User: The target is a DUF4258 domain-containing protein from Pseudomonadota.

Target sequence: MKLGIVSSHARMSMKRRGIPPLALETLFAYGRIEHAPHGSRVVYFSRVGKAALSKLHPPKQIDRWADMYAVLDPQNEVITVGYRTNRIRRH

Starting minibinder: SEREYLLRIGRRILRAILRRARARPGPSPSFPEAIRELRTLMRFFERDEGPEDSRANARMLRDFIEDYREEEGDEDPELRRLLRELERV

Folding the sequences together gives this model.
């Protein structure tokens, strides 16, 4: 899936949560898309995507990124980016 | 069910935001995006398959409320109560 425009809100969310642009690019490269009505989508790492991620990046970085998600509007603009869990993953 | 609880929380957030929007002078540029995001998250939560998913979804709702309150300057007590409820999940 192609990474499109990143909204001002999403950029601020990334700064607040310490999410670098490479992490967002990686999410779009390996993430799974869940479709919502009217063309909105959620992108997140499935178990298969987390396994692929573990082969490409250091384990500590992967624990942090594996819990990411993004919300897309119908025009493929990223309207938010965040994490889905509070817990630190065990290695 | 934790899924139904989180969906009820989502609907309460939506109601609170819509209530404040009707009381506000003029339109907010970010308000339609916030509504779209929340509705999208709630549809995503219907895939909830157990306690781990419920905790993840609760985190997503907490982040939504915190971002909304900061960006809109919203101090609605209902949103504060909902944050506290979500922290227990």
């Amino acid at each position: 899936m192609k990474l499109g425009i990143v909204s001002s809100h999403a950029r601020m969310s990334m700064k607040r949560r310490g999410i670098p642009p490479l992490a967002l690019e990686t999410l779009f490269a390996y993430g799974r898309i869940e479709h919502a009505p009217h063309g909105s989508r959620v992108v997140y790492f499935s178990r298969v995507g987390k396994a692929a991620l573990s082969k490409l990046h250091p384990p500590k970085q992967i624990d942090r990124w594996a819990d990411m998600y993004a919300v897309l509007d119908p025009q493929n603009e990223v309207i938010t980016v965040g994490y889905r869990t509070n817990r630190i993953r065990r290695h | 069910s934790e899924r139904e609880y989180l969906l009820r929380i989502g609907r309460r957030i939506l109601r609170a935001i819509l209530r404040r929007a009707r009381a506000r002078p003029g339109p907010s540029p970010s308000f339609p995006e916030a509504i779209r995001e929340l509705r999208t998250l709630m549809r995503f939560f219907e895939r909830d398959e157990g306690p781990e998913d419920s905790r993840a979804n609760a985190r997503m709702l907490r982040d939504f409320i915190e971002d909304y309150r900061e960006e809109e300057g919203d101090e609605d007590p209902e949103l504060r109560r909902l944050l506290r409820e979500l922290e227990r999940v």

Every structure and binding outcome here is computed, not measured.

How would you describe the impact of D53A, R62L and E70D together?

Model: Strongly negative, most likely. In the starting binder, Arg62 hydrogen-bonds to target Asn86, while Asp53 and Glu70 graze target Arg84 and Arg16. The variant cannot be placed reliably on the target, and no single substitution can be blamed. The starting design remains the parent.

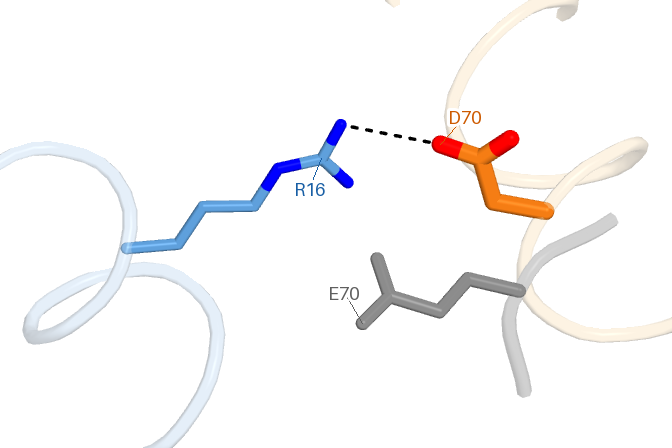
E70D near target Arg16, with the old side chain gray, the new one orange and target residues blue. Dashes in these pictures mark polar contacts in a single prediction; some don't hold up in repeat predictions, and the text doesn't count them.

User: Does E37I make this a better binder?

Model: Yes, it is predicted to. Binder Glu37 rests against target Thr80, whereas isoleucine reaches Ile79 too, suggesting that this patch of strand prefers a nonpolar partner. Target Arg16 also switches its salt bridge from binder Glu71 to Glu66. This variant becomes the parent.

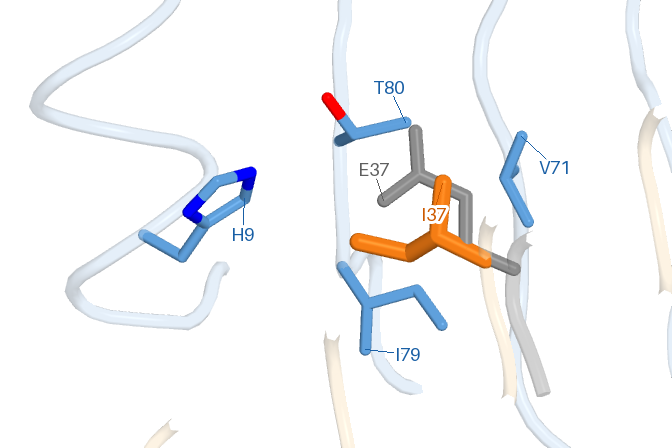
E37I with target His9, Val71, Ile79 and Thr80.

User: Do E33D, R36H and A56E weaken or strengthen binding?

Model: Neither; predicted binding is steady. Binder Asp33 and His36 preserve their predecessors' packing, His36 hydrogen-bonds to target Ser40, and binder Glu56 pairs with target Arg84. Losses elsewhere, including binder Thr40's hydrogen bond to target Ser40, may offset the gains. The parent stays.

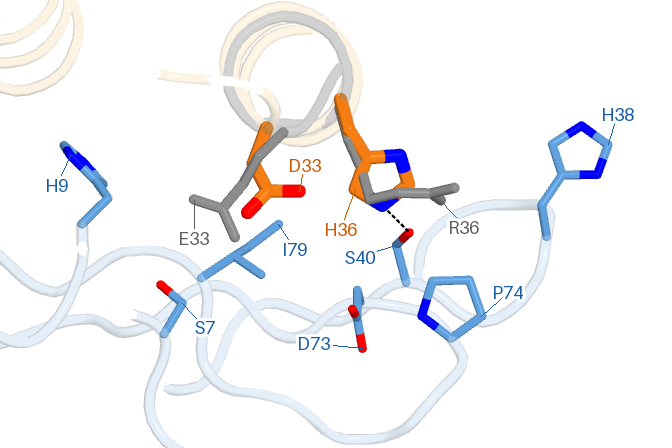
R36H and E33D with target Ser40, Asp73, Pro74 and Ile79.

User: Does R43A leave binding intact?

Model: Yes, and it is expected to improve it. Both side chains touch target Pro37, so the contacts don't explain the gain. Alanine may simply offer that contact without a long, charged chain to accommodate. R43A is carried forward.

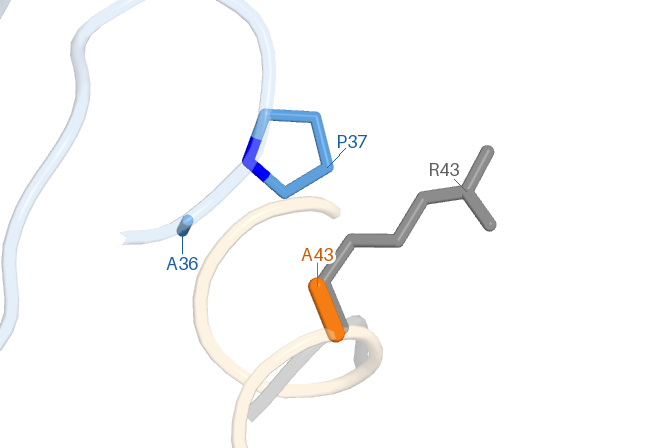
R43A beside target Ala36 and Pro37.

User: How's binding affected by R47Y, R55E and D67Y?

Model: Very negatively, in the prediction. The parent's Arg47 forms a salt bridge with target Glu34, its Asp67 pairs with target Arg16 and Arg17, and its Arg55 only brushes target Arg90. Removing those charge pairs could be costly, but the variant has no dependable modelled complex to inspect. It is dropped.

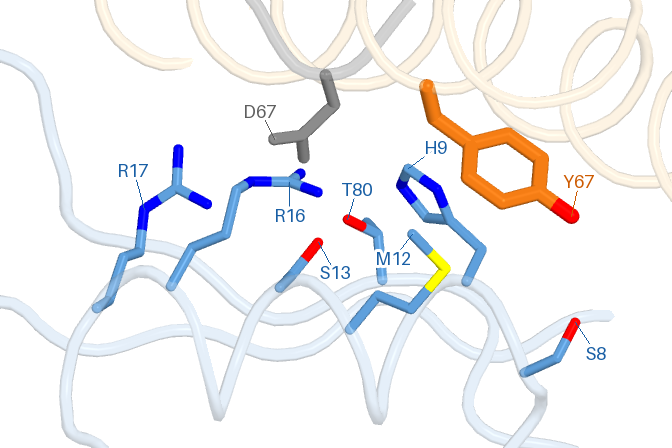
D67Y with target His9, Ser13, Arg16 and Arg17.

User: After R47K, does binding go down?

Model: No, it is predicted to stay level. Binder Lys47 only skims target Glu34 and His35, giving up arginine's salt bridge to the first and hydrogen bond to the backbone of the second. Those interactions appear dispensable. The parent keeps Arg47.

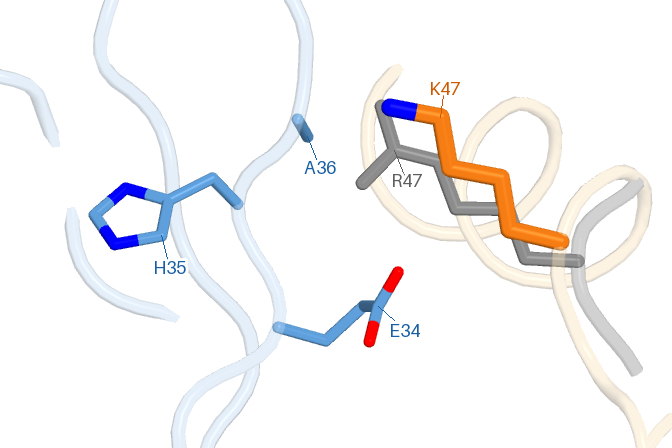
R47K near target Glu34, His35 and Ala36.

User: What is the impact of T40V?

Model: Strongly negative, most likely. Binder Thr40 sits against target Ser40 and Val71, hydrogen-bonding to the serine. Valine keeps both neighbors and adds target Ala36, but cannot make that bond. Binder Arg36 also loses touch with target Asp73 and Pro74. Since valine and threonine are similar in shape, the hydroxyl probably matters. Thr40 stays.

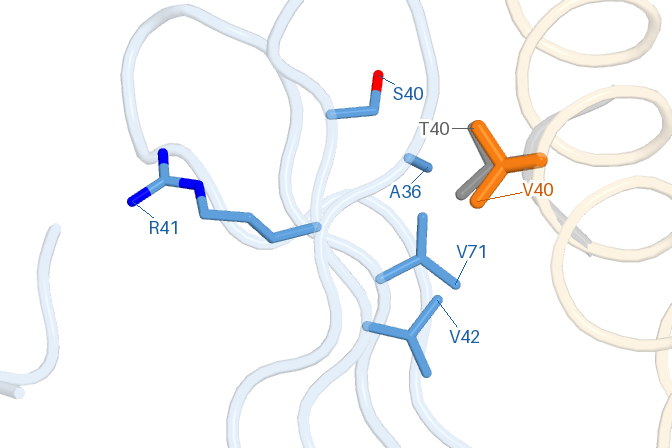
T40V with target Ala36, Ser40 and Val71.

User: Does D63W make this a better binder?

Model: No, a worse one, as modelled. Binder Asp63 makes a salt bridge and a backbone hydrogen bond with target Arg17. Tryptophan loses both, lying against target Arg17, Gly82 and Tyr83 instead. Its large ring may fit this site poorly, and it is not kept.

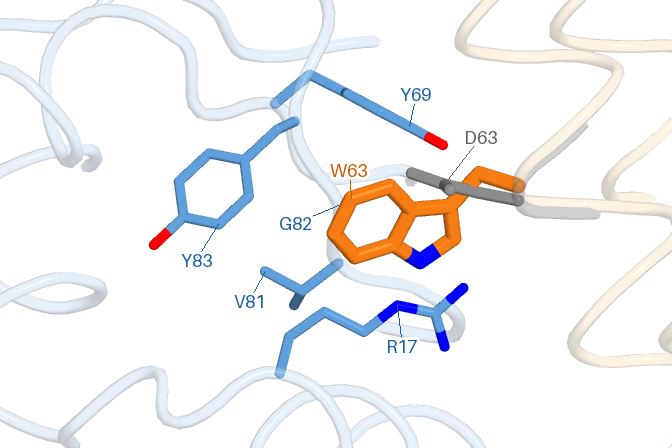
D63W with target Arg17, Tyr69, Gly82 and Tyr83.

User: Does D63N weaken or strengthen binding?

Model: It strengthens predicted binding. Binder Asn63 gives up the salt bridge to target Arg17 but retains the packing and backbone hydrogen bond there, adding hydrogen bonds to target Tyr69 and the backbone of Tyr83. An uncharged side chain of modest size seems to suit this spot. This variant is the new parent.

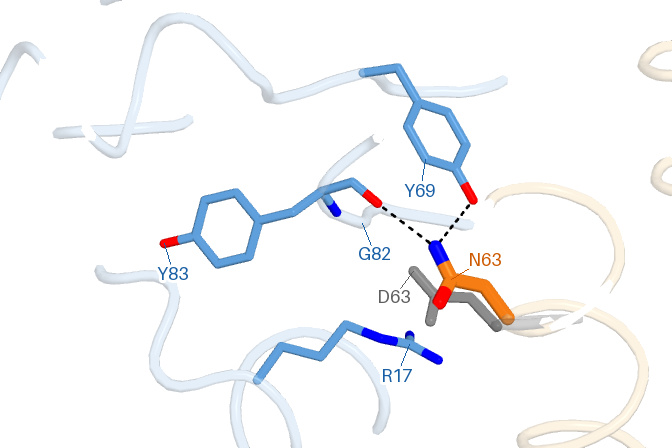
D63N with target Arg17, Tyr69, Gly82 and Tyr83.

User: Does R36Q leave binding intact?

Model: Yes, essentially untouched in the prediction. Binder Arg36 lies across target Asp73, Pro74 and Ile79, while glutamine meets only Ile79. The extra reach apparently contributes little. The parent is unchanged.

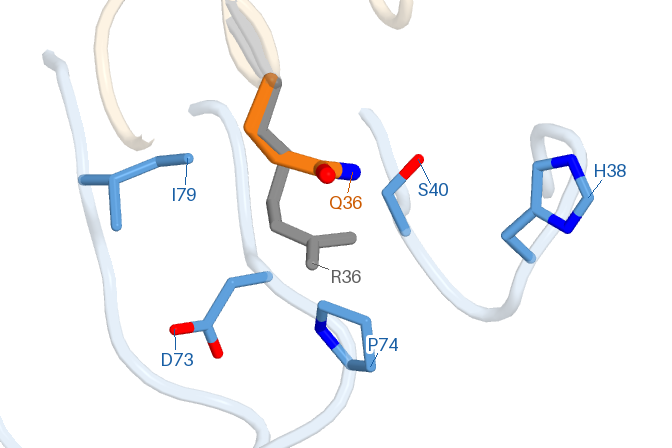
R36Q near target Asp73, Pro74 and Ile79.

User: How's binding affected by F31L, A56G and R59Q?

Model: Positively, by prediction. Binder Gln59 keeps arginine's contacts with target Arg84 and Thr85, adds Asn86, and removes a positive charge near target Arg17. Binder Gly56 has less contact with target Arg84 than alanine does, but that arginine gains hydrogen bonds with binder Asn57 and the backbone of Asp53. Binder position 31 has no consistent target contact either way. Reduced repulsion and the new bonds may help, though the credit cannot be divided. All three substitutions join the parent.

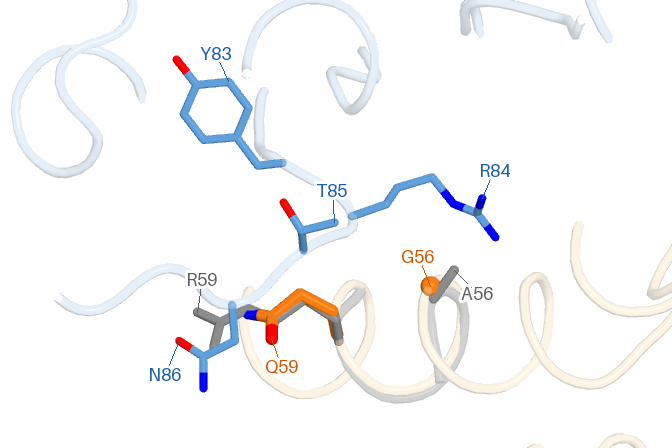
R59Q and A56G with target Tyr83, Arg84, Thr85 and Asn86.

User: After R36P, I37T and M60E, does binding go down?

Model: Yes, predicted binding falls sharply. The parent's Arg36 hydrogen-bonds to target Ser40, its Ile37 covers target Ile79 and Thr80, and its Met60 nestles against target Tyr69 and Arg84. No trustworthy arrangement emerges for the variant. Proline could disrupt the second helix, and the other two substitutions make nonpolar contact points polar, so any could contribute. None is kept.

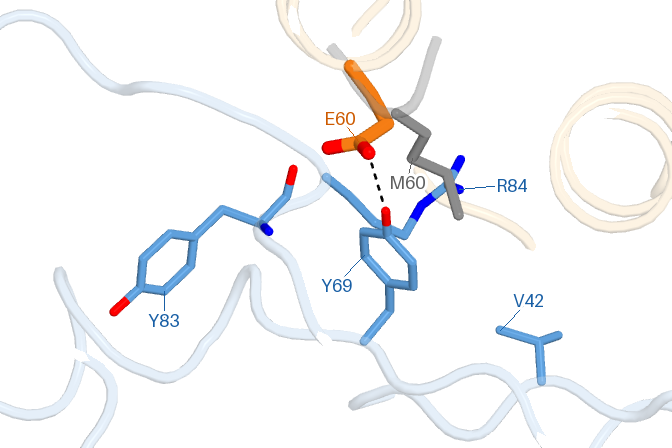
M60E with target Val42, Tyr69, Tyr83 and Arg84.

User: How would you describe the impact of D67K?

Model: Negative, most likely. Binder Asp67 hydrogen-bonds to target Ser13 and forms salt bridges with Arg16 and Arg17. Lysine trades these for glancing contacts, and binder Asn63 loses its hold on target Arg17. A positive charge probably sits badly beside two arginines. The parent keeps Asp67.

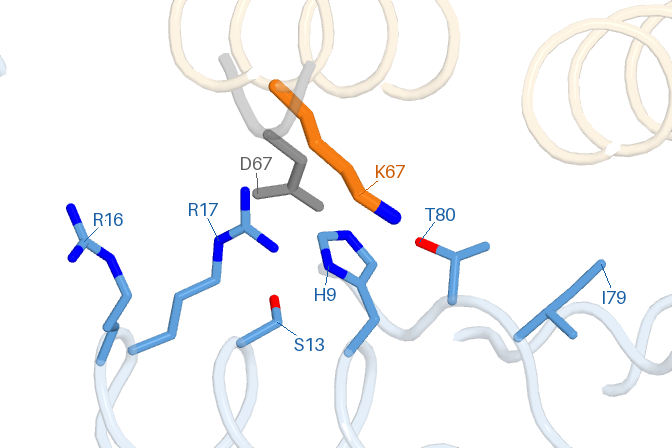
D67K with target His9, Ser13, Arg16 and Arg17.

User: Does N63I make this a better binder?

Model: No, it is predicted to be about the same. Binder Ile63 replaces asparagine's hydrogen bonds with packing against target Gly82 and Tyr83, and still touches Arg17. Binder Glu71 also gains a salt bridge to target Arg16. Those hydrogen bonds thus seem replaceable when the side chain stays neutral and fairly compact. The parent retains Asn63.

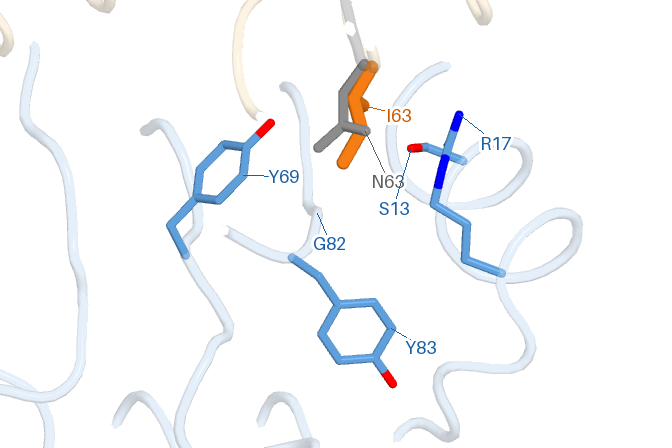
N63I with target Arg17, Tyr69, Gly82 and Tyr83.

User: Does R62L alone weaken or strengthen binding?

Model: Neither; computed binding holds steady. In this parent, Arg62 hardly reaches target Asn86, and leucine makes no lasting contact, so the position looks peripheral. The substitution is not adopted.

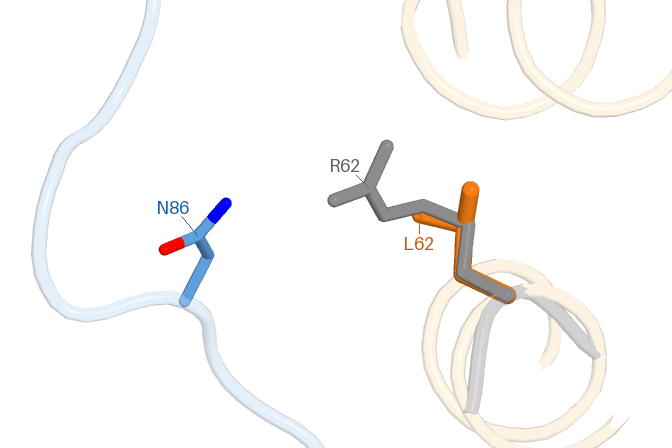
R62L near target Asn86.

User: Do G56Y, N63Y and E71L leave binding intact?

Model: No, they are expected to impair it severely. Binder Tyr56 leans on target Arg84, which glycine only grazes. Binder Tyr63 meets target Arg17 and Tyr83 without asparagine's hydrogen bonds, and binder Leu71 touches target His9 and Met12 without glutamate's bond to His9. The binder shifts, and its Arg36 loses target Ser40, Pro74 and Ile79. Added bulk may force that shift, but no substitution is isolated. The parent stays.

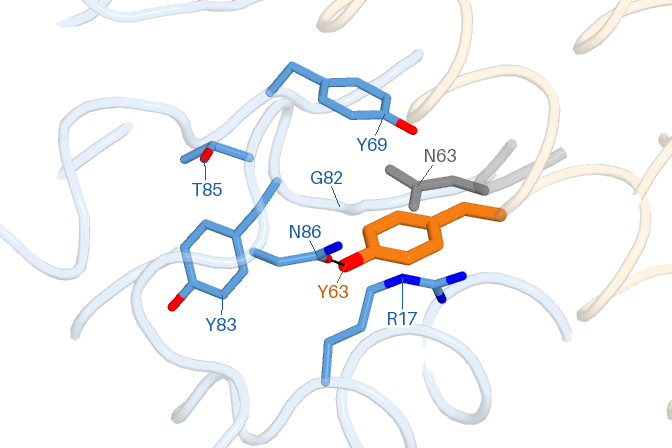
N63Y with target Arg17, Tyr69, Gly82 and Tyr83.

User: How's binding affected by E71R?

Model: It isn't, really, in the prediction. Binder Glu71 hydrogen-bonds to target His9, and arginine rests against the same residue, suggesting that neither the bond nor the negative charge is essential. The parent keeps Glu71.

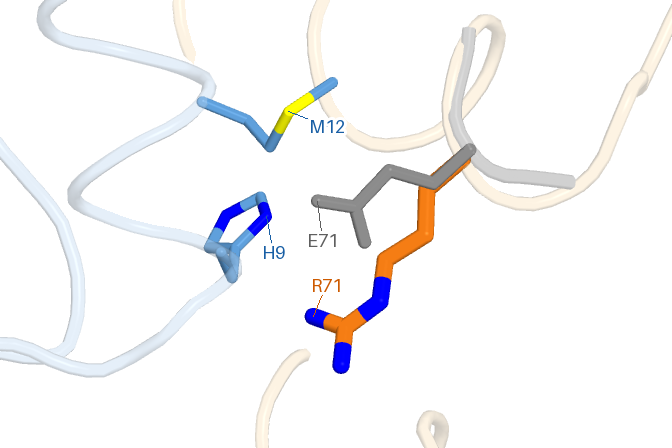
E71R beside target His9 and Met12.

User: Which design is best overall, and what does this target want from a binder?

Model: The best carries F31L, E37I, R43A, A56G, R59Q and D63N. It is predicted to bind far better than the start, with a confidently modelled interface.

Its sequence: SEREYLLRIGRRILRAILRRARARPGPSPSLPEAIRILRTLMAFFERDEGPEDSRGNAQMLRNFIEDYREEEGDEDPELRRLLRELERV

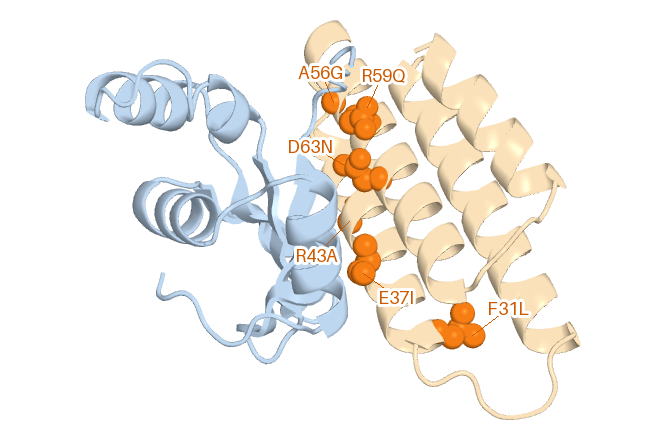
The final complex, with the target pale blue, the binder pale orange and side chains that differ from the start as orange spheres.

The binder's second and third helices carry the interface. On the second, the predictions favor nonpolar Ile37 against target Ile79 and Thr80, the hydroxyl of Thr40 at target Ser40, and small Ala43 beside target Pro37. Binder Phe44 contacts target Glu34, Val42 and Tyr44, though no variant tests it.

On the third helix, they favor acidic Asp67 facing target Arg16 and Arg17, and a neutral, medium-sized residue such as asparagine or isoleucine at binder position 63. Binder Gly56 and Gln59 are favored as a set with Leu31. Binder Met60 supplies packing against target Tyr69 and Arg84, but is never changed alone. Binder positions 36, 47, 62 and 71 tolerate the single substitutions tried.

The predictions argue against removing the binder's hydroxyl at 40, placing a positive charge at 67, or putting a large aromatic ring at 63. With less certainty, since the evidence comes from combined substitutions, they also discourage proline in the second helix and polar replacements for Ile37 and Met60.